# Side-chain swaps in an antibody Fv against a Pseudomonas DUF7683 domain

The target was a DUF7683 domain-containing protein from Pseudomonas: MKHVIEVFDRHSEERLLSVEIPNSRHKELAKLMAWHTPEDEFDGYDLSLEQVRTLEGWTGRTLRDENHIVQLVCIE

The starting Fv, with heavy and light chains each numbered sequentially, was: VH: QVQLQQWGAGLLKPSETLSLTCAVYGGSLDSLRSSWIRQPPGKGLEWIGEINDRGITNYNPSLKSRVTISVDTSKNQFSLKLSSVTAADTAVYYCARQDEQLPGNPLDNWGQGTLVTVSS VL: DVVMTQSPLSLPVTPGEPASISCRSSQSDLYNGLLINPDWYLQKPGQSPQLLIYLNKKRFSGVPDRFSGSGSGTDFTLKISRVEAEDVGVYYCMQAGQPPSTFGQGTKVEIK

Modelled complex:
């Protein structure tokens, strides 16, 4: 199980960039996402600007753009 | 209008340590992330490594045992050291800035390059 | 390491005509689920490289619209719709998605 940040172009819906979140951050990720049950970890989420900024700090990668949508997904 | 200026010794003997500095001028400098790239004469580009303003580095595995990249945020400077050089390390060395505003952090600005020649 | 393979390595062109440069990665998102979209750089004679295209298709600020990127998966193309004399130089694709970052071998574009 790994969590990946995916960036899409808002208009074309094309996937532009994928960034893996380190497993060492799992507890912090659960708090950031406010997960309450184990099932929450398997869902995909559109991320708020605040969540994206936090994830940029963890990964060292620039993710945000006004013309993009940023999602968290789980890949097994 | 960000500008990168490089300096350092251009002529080395085998076994010496290559040491280059890159300074960032102009624009907003909210975060200092850089990459170092080299180009042997007449050859292609080779990525050496990168560093962010928190000191987290990634190095090319082929060079990892000999390379150190550092950042001095108070001076807006990046440094490259490559120890135990041989003639195979003769190349033009570039510093390049990772764009902080663009997704994927492409290399949006490159220094002028420094030719480093290692005598045989 | 992800290998980026360019073709052709030498591309003589006539001004006003189109040009295409291929870049192929050794890995794709279908295998490991992580996307690799290249950046493209131009190194004009005697100059440092300059950014043209990032994330496969995004044109960097100030880059003319005759430059475009296309492709997906492992196969990517840089296109110049109408080559101008100032477009001569060596073009490199680069991936930065999986360390170590890697460049293609370069494609030298020159006027014939």
């Amino acid at each position: 199980m790994k969590h990946v940040i995916e960036v899409f172009d808002r208009h074309s819906e094309e996937r532009l960039l994928s960034v893996e979140i380190p497993n060492s951050r799992h507890k912090e990720l659960a708090k950031l996402m406010a997960w309450h049950t184990p099932e929450d970890e398997f869902d995909g989420y559109d991320l708020s600007l605040e969540q994206v900024r936090t994830l940029e700090g963890w990964t060292g990668r620039t993710l945000r753009d006004e013309n993009h949508i940023v999602q968290l997904v789980c890949i097994e | 209008q960000v500008q990168l200026q490089q300096w350092g010794a251009g002529l080395l003997k085998p076994s010496e340590t290559l040491s280059l500095t890159c300074a960032v001028y102009g624009g907003s400098l909210d975060s200092l992330r850089s990459s170092w790239i080299r180009q042997p004469p007449g050859k292609g580009l080779e990525w050496i490594g990168e560093i962010n303003d928190r000191g987290i580095t990634n190095y090319n595995p082929s060079l990892k045992s000999r390379v150190t990249i550092s950042v001095d945020t108070s001076k807006n400077q990046f440094s490259l050291k490559l120890s135990s050089v041989t003639a195979a390390d003769t190349a033009v060395y570039y510093c390049a800035r990772q764009d902080e505003q663009l997704p994927g952090n492409p290399l949006d600005n490159w220094g002028q390059g420094t030719l480093v020649t290692v005598s045989s | 390491d992800v290998v980026m393979t360019q073709s052709p390595l030498s591309l003589p062109v006539t001004p006003g005509e189109p040009a295409s440069i291929s870049c192929r990665s050794s890995q794709s998102d279908l295998y490991n689920g992580l996307l690799i979209n290249p950046d493209w750089y131009l190194q004009k004679p005697g100059q440092s490289p300059q950014l043209l295209i990032y994330l496969n298709k995004k044109r960097f600020s100030g880059v003319p619209d005759r430059f475009s990127g296309s492709g997906s998966g492992t196969d990517f193309t840089l296109k110049i719709s109408r080559v101008e004399a100032e477009d001569v130089g060596v073009y490199y694709c680069m991936q930065a998605g999986q360390p170590p970052s890697t460049f293609g071998q370069g494609t030298k574009v020159e006027i014939k």

All structures and binding effects here were computed, and none was measured.

## 1. Heavy Leu102Phe and light Gly33Leu

Heavy Leu102, in CDR-H3, only grazed target Thr62. Light Gly33, in CDR-L1, lay loosely against target Glu6, Arg15, Ser18 and Ile75. So, this candidate versus the parent (the best design so far, here the starting Fv): it was predicted to bind more weakly.

Phe102 still only grazed Thr62, while Leu33 packed against target Ile75. The added contact did not explain the loss, and either swap could have been responsible.

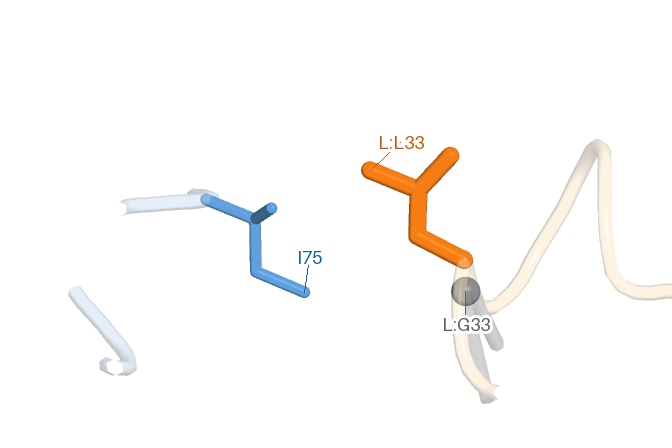
Light Gly33Leu beside target Ile75, with the old side chain gray, the new one orange and target residues blue. The close-ups each come from a single predicted structure, whose polar contacts are dashed; the text follows the consensus of the predictions, so the two can differ.

## 2. Heavy Glu100Tyr and light Gly33His

Heavy Glu100, in CDR-H3, hydrogen-bonded through its backbone to target Thr62, and light Gly33 made only glancing contacts. The swaps yielded a binder expected to grip the target far less firmly than the parent.

No reliable pose emerged. Glycine allows backbone shapes that other residues resist, so CDR-L1 may have needed it, but Gly33 was never changed alone.

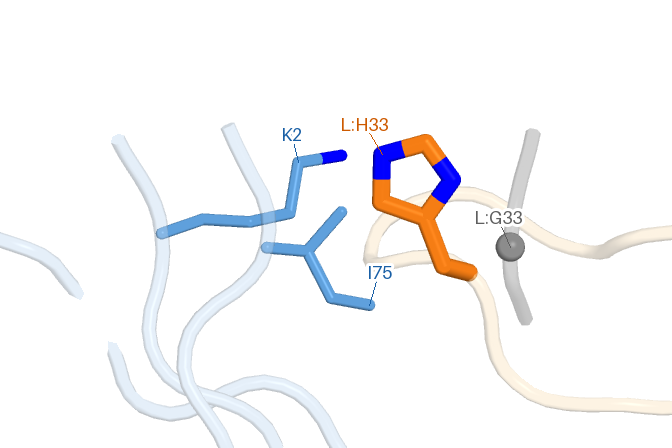
Light Gly33His, laid onto the parent's pose, with target Lys2 and Ile75.

## 3. Heavy Leu102Gln and light Leu55Trp

Heavy Leu102 brushed target Thr62, and light Leu55, in CDR-L2, brushed target Leu16 and Leu17. Basically, the pair pushed predicted binding sharply downward.

The binder could not be placed with confidence. Tryptophan may have been too bulky beside the target's leucines, though the polar glutamine could also have contributed.

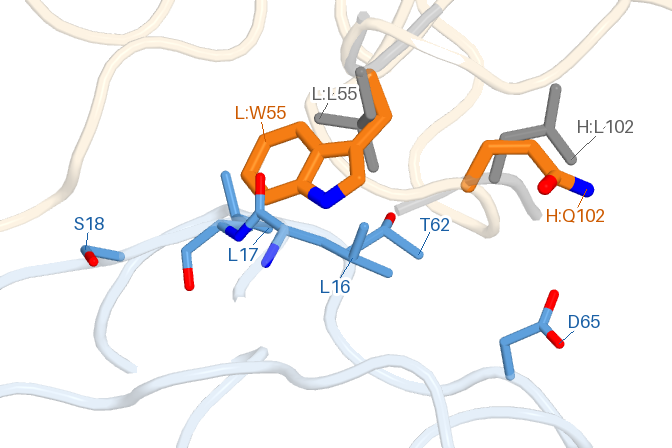
Light Leu55Trp and heavy Leu102Gln, laid onto the parent's pose, with target Leu16, Leu17, Ser18, Thr62 and Asp65.

## 4. Heavy Arg33Thr

Heavy Arg33, in CDR-H1, hydrogen-bonded to the backbone of target Gly60. For predicted binding, the swap was about neutral, and the parent stayed.

Thr33 hardly reached Gly60, and the heavy Glu100 bond to target Thr62 disappeared. However, heavy Asn105 picked up the Gly60 backbone and heavy Gln98 bonded to Thr62. CDR-H3 apparently compensated, making the arginine dispensable.

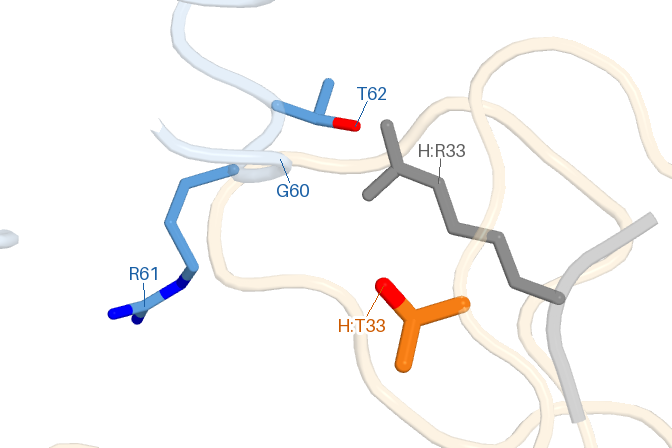
Heavy Arg33Thr with target Gly60, Arg61 and Thr62.

## 5. Light Gly33Lys and Leu35Glu

Light Gly33 touched the target only lightly. Nearby in CDR-L1, Leu35 packed against target Arg15, Leu16 and Leu17, and its backbone hydrogen-bonded to Ser18. Against the target, this form was predicted to perform far worse than the parent.

There was no dependable pose. Burying a carboxylate against a partly greasy strand would probably be costly, but that effect could not be separated from losing the glycine.

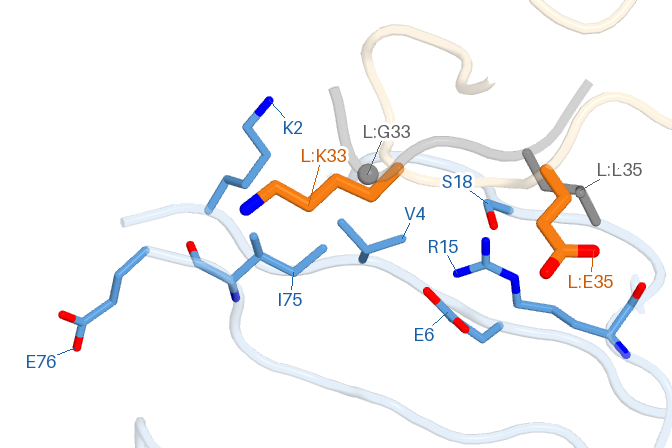
Light Gly33Lys and Leu35Glu, laid onto the parent's pose, with target Lys2, Val4, Glu6, Arg15, Ser18, Ile75 and Glu76.

## 6. Light Asp29Gly and Leu35Tyr

Light Asp29, in CDR-L1, packed against target Arg15 and formed a salt bridge with it, while light Leu35 covered target Arg15 through Leu17. So, this candidate versus the parent: modelled binding was weaker.

The pose was uncertain. Glycine could not keep the salt bridge and tyrosine might not fit the leucine's space, so both were plausible causes.

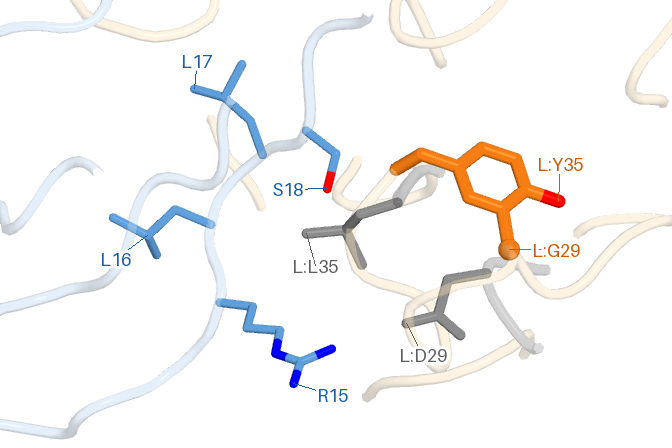
Light Leu35Tyr and Asp29Gly with target Arg15, Leu16, Leu17 and Ser18.

## 7. Light Leu35His

This candidate changed only light Leu35, which lay along the target strand from Arg15 to Ser18. The swap yielded a binder with a much looser predicted grip than the parent's.

No trustworthy pose came out, but the loss belonged to this position alone. A flat, polar imidazole was probably a poor substitute for a branched hydrocarbon.

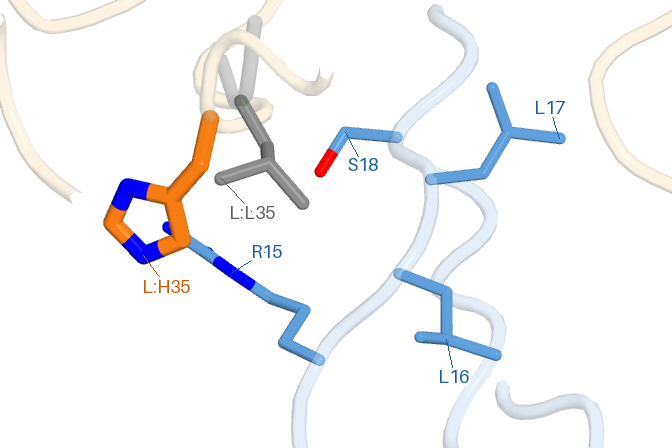
Light Leu35His, laid onto the parent's pose, with target Arg15, Leu16, Leu17 and Ser18.

## 8. Light Leu35Tyr

Here tyrosine replaced the strand-packing light Leu35 with light Asp29 left intact. Basically, the swap pushed computed binding downward.

The pose was again unresolved. Tyrosine alone was enough to cause a loss, leaving Asp29's role in candidate 6 unclear. Together with histidine and glutamate, it suggested that the site preferred leucine's shape and nonpolar surface.

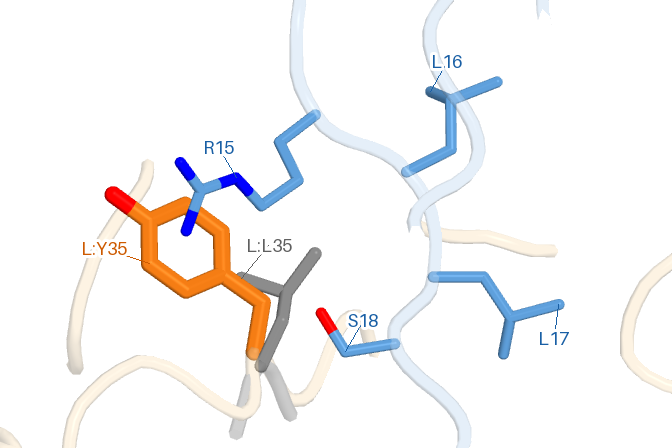
Light Leu35Tyr with target Arg15, Leu16, Leu17 and Ser18.

## 9. Heavy Ser31Tyr and Arg33Ser

In CDR-H1, heavy Ser31 had no steady target contact, and heavy Arg33 bonded to the backbone of target Gly60. For predicted binding, the pair was beneficial, and this candidate became the parent.

Tyr31 made no lasting contact either, and Ser33 only skimmed Gly60. As in candidate 4, heavy Gln98 bonded to target Thr62, heavy Asn105 bonded to the Gly60 backbone, and heavy Glu100 lost its bond. This time Asn105 also hydrogen-bonded to target Arg61. A small residue at heavy 33 may have let CDR-H3 settle differently, but threonine there had been neutral, so neither swap could take sole credit.

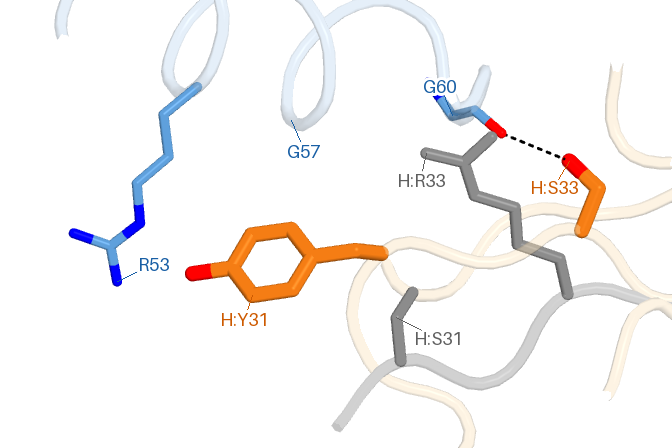
Heavy Arg33Ser and Ser31Tyr, with the old binder laid onto the new pose, and target Arg53, Gly57 and Gly60.

## 10. Heavy Arg54Tyr

Heavy Arg54, in CDR-H2, packed against target Gly57 and hydrogen-bonded to its backbone. Against the target, the Arg54Tyr form was predicted to perform better than the parent, and it was carried forward.

Tyr54 gave up the hydrogen bond but packed against both Glu56 and Gly57 in the target's helix. Glycine leaves the helix backbone exposed, and a flat ring probably covered that patch better than a flexible arginine.

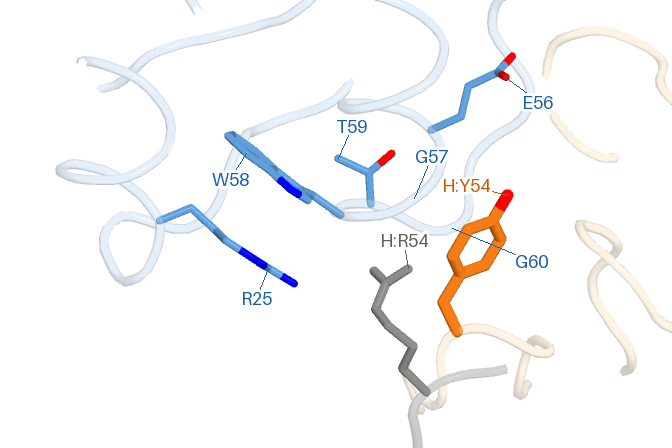
Heavy Arg54Tyr with target Arg25, Glu56, Gly57, Trp58, Thr59 and Gly60.

## 11. Light Leu34Phe and Asn37Glu

In CDR-L1, light Leu34 packed against target Val4, Ser18 and Glu20, and light Asn37 hydrogen-bonded to the backbone of target Arg15 and Leu16. So, this candidate versus the parent: predicted binding was far weaker.

No convincing pose was found. Glutamate lacks asparagine's ability to donate hydrogen bonds to backbone carbonyls, and phenylalanine may have crowded the sheet. Either could have done the damage.

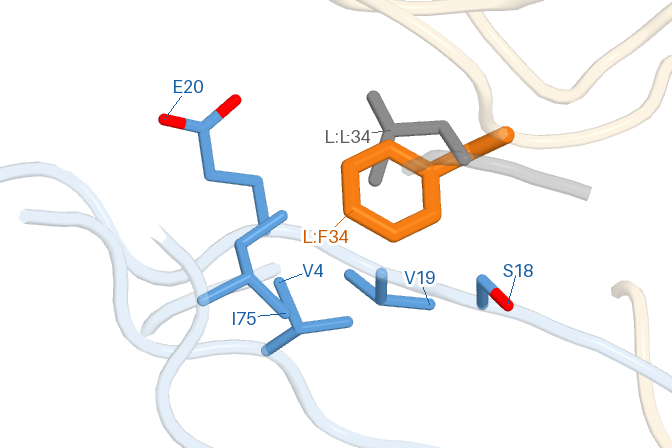
Light Leu34Phe with target Val4, Ser18, Val19, Glu20 and Ile75.

## 12. Heavy Gln98Pro and light Asn32Leu

Heavy Gln98, in CDR-H3, hydrogen-bonded to target Thr62, and the backbone of light Asn32, in CDR-L1, bonded to target Lys2. The swaps yielded a binder expected to hold the target much less firmly than the parent.

Pro98 lost steady contact, and Leu32 merely packed against Lys2. Also gone were heavy Asn105's bond to target Arg61, light Asp29's salt bridge and light Leu34's packing on target Val4. New packing by heavy Tyr31 and Asn105 apparently could not offset disturbances in both loops.

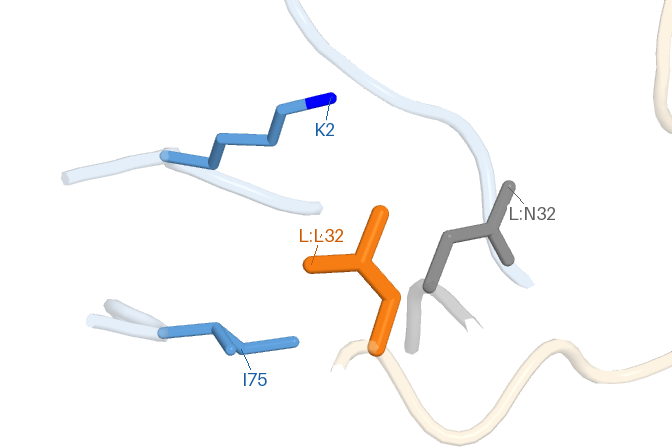
Light Asn32Leu with target Lys2 and Ile75.

## 13. Light Leu34Thr and Gly97Ile

Light Leu34 rested on target Val4, Ser18 and Glu20, while light Gly97, in CDR-L3, just reached Ser18. Basically, the pair pushed modelled binding steeply downward.

Thr34 kept only a faint contact with Ser18, and Ile97 just brushed target Leu17, Ser18 and Arg61. Heavy Asn105 gained packing on target Thr62, but light Asn32 and Leu35 lost their backbone bonds. A shorter side chain at light 34 may have loosened CDR-L1, or the isoleucine may have displaced it.

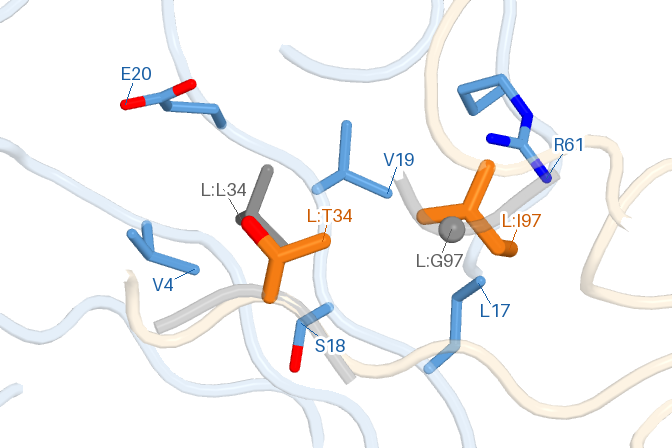
Light Leu34Thr and Gly97Ile with target Val4, Leu17, Ser18, Val19, Glu20 and Arg61.

## 14. Light Ser101Tyr

Light Ser101, in CDR-L3, had no consistent target contact. For binding, the swap was predicted to be detrimental.

Tyr101 only grazed target Arg61, and heavy Gln101 lost its hydrogen bond to target Arg64. The ring may have nudged CDR-H3 while adding little itself.

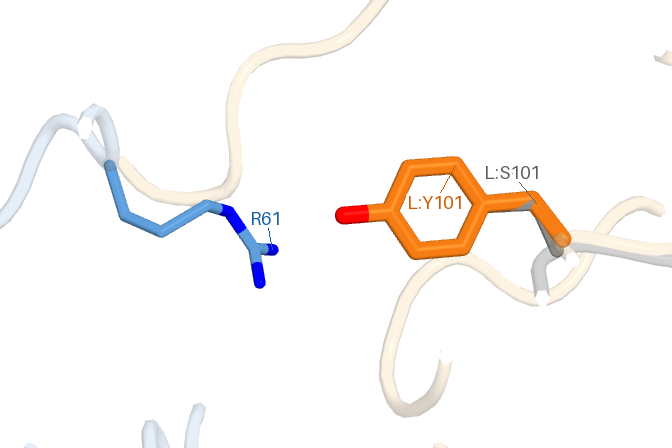
Light Ser101Tyr with target Arg61.

## 15. Heavy Gly104Asp

Heavy Gly104, in CDR-H3, made a backbone-to-backbone hydrogen bond with target Thr62. Against the target, the Gly104Asp form was computed to perform far worse than the parent.

Asp104 kept that bond, packed against target Leu17 and formed a salt bridge with target Arg61. Heavy Asn52 and light Leu35 gained packing too. However, heavy Asn105 lost its bond to Arg61, light Asp29 its salt bridge, and light Asn32 its bond to target Lys2. Fitting a charged side chain beside Leu17 probably cost more than the new ion pair returned.

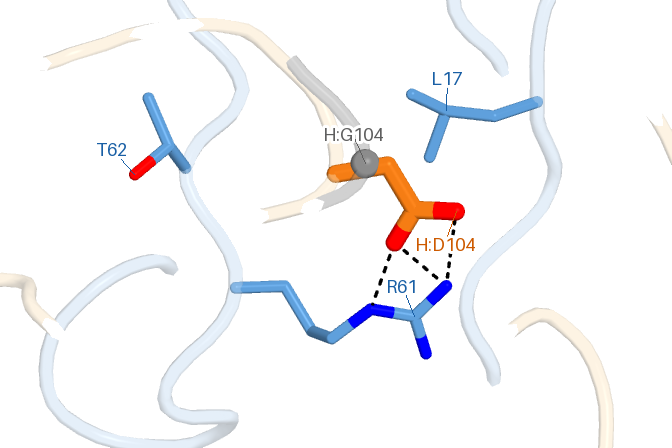
Heavy Gly104Asp with target Leu17, Arg61 and Thr62.

## 16. Light Asn32Thr

Light Asn32 bonded to target Lys2 through its backbone. So, the Asn32Thr candidate versus the parent: it was expected to bind much more weakly.

Thr32 only skimmed target Lys2 and Ile75. Heavy Asn105 gained packing on target Thr62, but light Asp29 lost its salt bridge, Leu34 its packing on target Glu20, and Leu35 its bond to target Ser18. Asparagine readily adopts turn conformations and may have shaped the whole loop, which would also fit candidate 12.

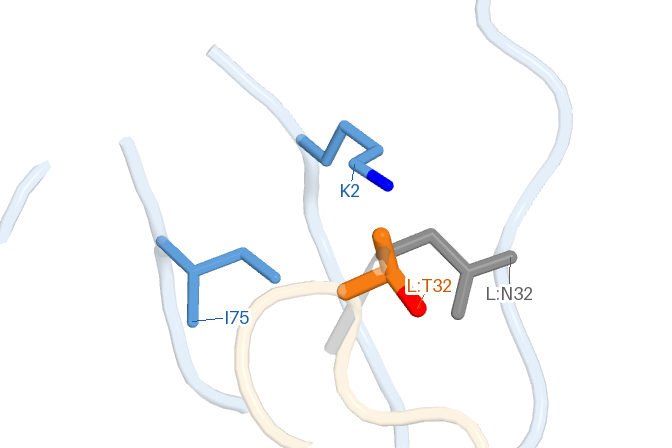
Light Asn32Thr with target Lys2 and Ile75.

## 17. Light Ala96Gly

Light Ala96, in CDR-L3, made slight contact with target Arg61. The swap yielded a binder predicted to grip less firmly than the parent.

Gly96 kept that slight contact, and light Asp29 gained packing on target Arg15, so the contacts did not explain the loss. Added loop flexibility was one possibility.

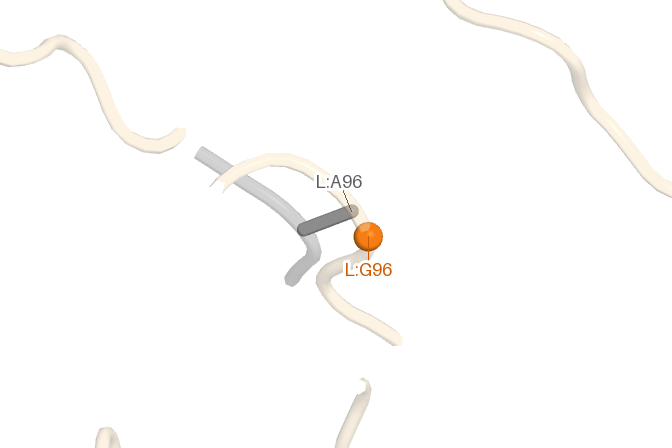
Light Ala96Gly, with no target residue close enough to be drawn.

## The final design and what the target favored

The best design was candidate 10, carrying heavy Ser31Tyr, Arg33Ser and Arg54Tyr. It had a confidently modelled interface and was predicted to bind far better than the start.

Its sequence was: VH: QVQLQQWGAGLLKPSETLSLTCAVYGGSLDYLSSSWIRQPPGKGLEWIGEINDYGITNYNPSLKSRVTISVDTSKNQFSLKLSSVTAADTAVYYCARQDEQLPGNPLDNWGQGTLVTVSS VL: DVVMTQSPLSLPVTPGEPASISCRSSQSDLYNGLLINPDWYLQKPGQSPQLLIYLNKKRFSGVPDRFSGSGSGTDFTLKISRVEAEDVGVYYCMQAGQPPSTFGQGTKVEIK

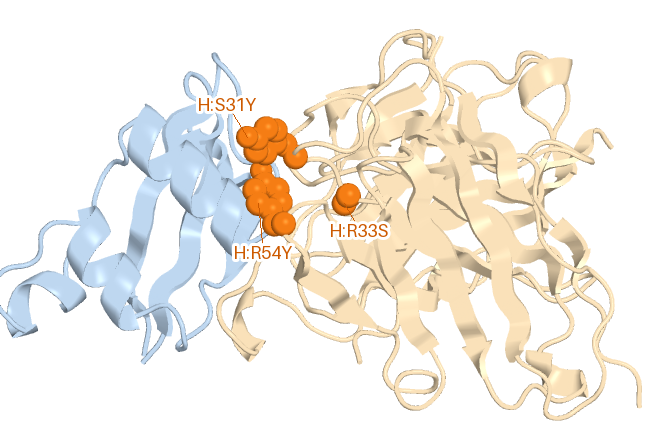
The whole final complex, with the target pale blue, the binder pale orange and side chains that differ from the start as orange spheres.

On the target's strands, the predictions favored keeping CDR-L1 intact. That meant leucines at light 34 and 35 for packing, and asparagine at light 32, where the backbone met target Lys2. Less directly tested were light Gly33, light Asn37 bonding to the strand backbone, and the salt bridges from light Asp29 and Lys57 to target Arg15 and Glu14.

On the target's helix and following loop, they favored an aromatic at heavy 54 over Glu56 and Gly57, and a small serine at heavy 33 paired with Tyr31. Glycine at heavy 104 and the polar heavy Gln98, Gln101 and Asn105 supplied hydrogen bonds to target Gly60, Arg61, Thr62 and Arg64.

They argued against rings at light 35, threonine at light 32, aspartate at heavy 104, tyrosine at light 101 and glycine at light 96. Above all, they disfavored gaining one attractive contact at the expense of the surrounding network.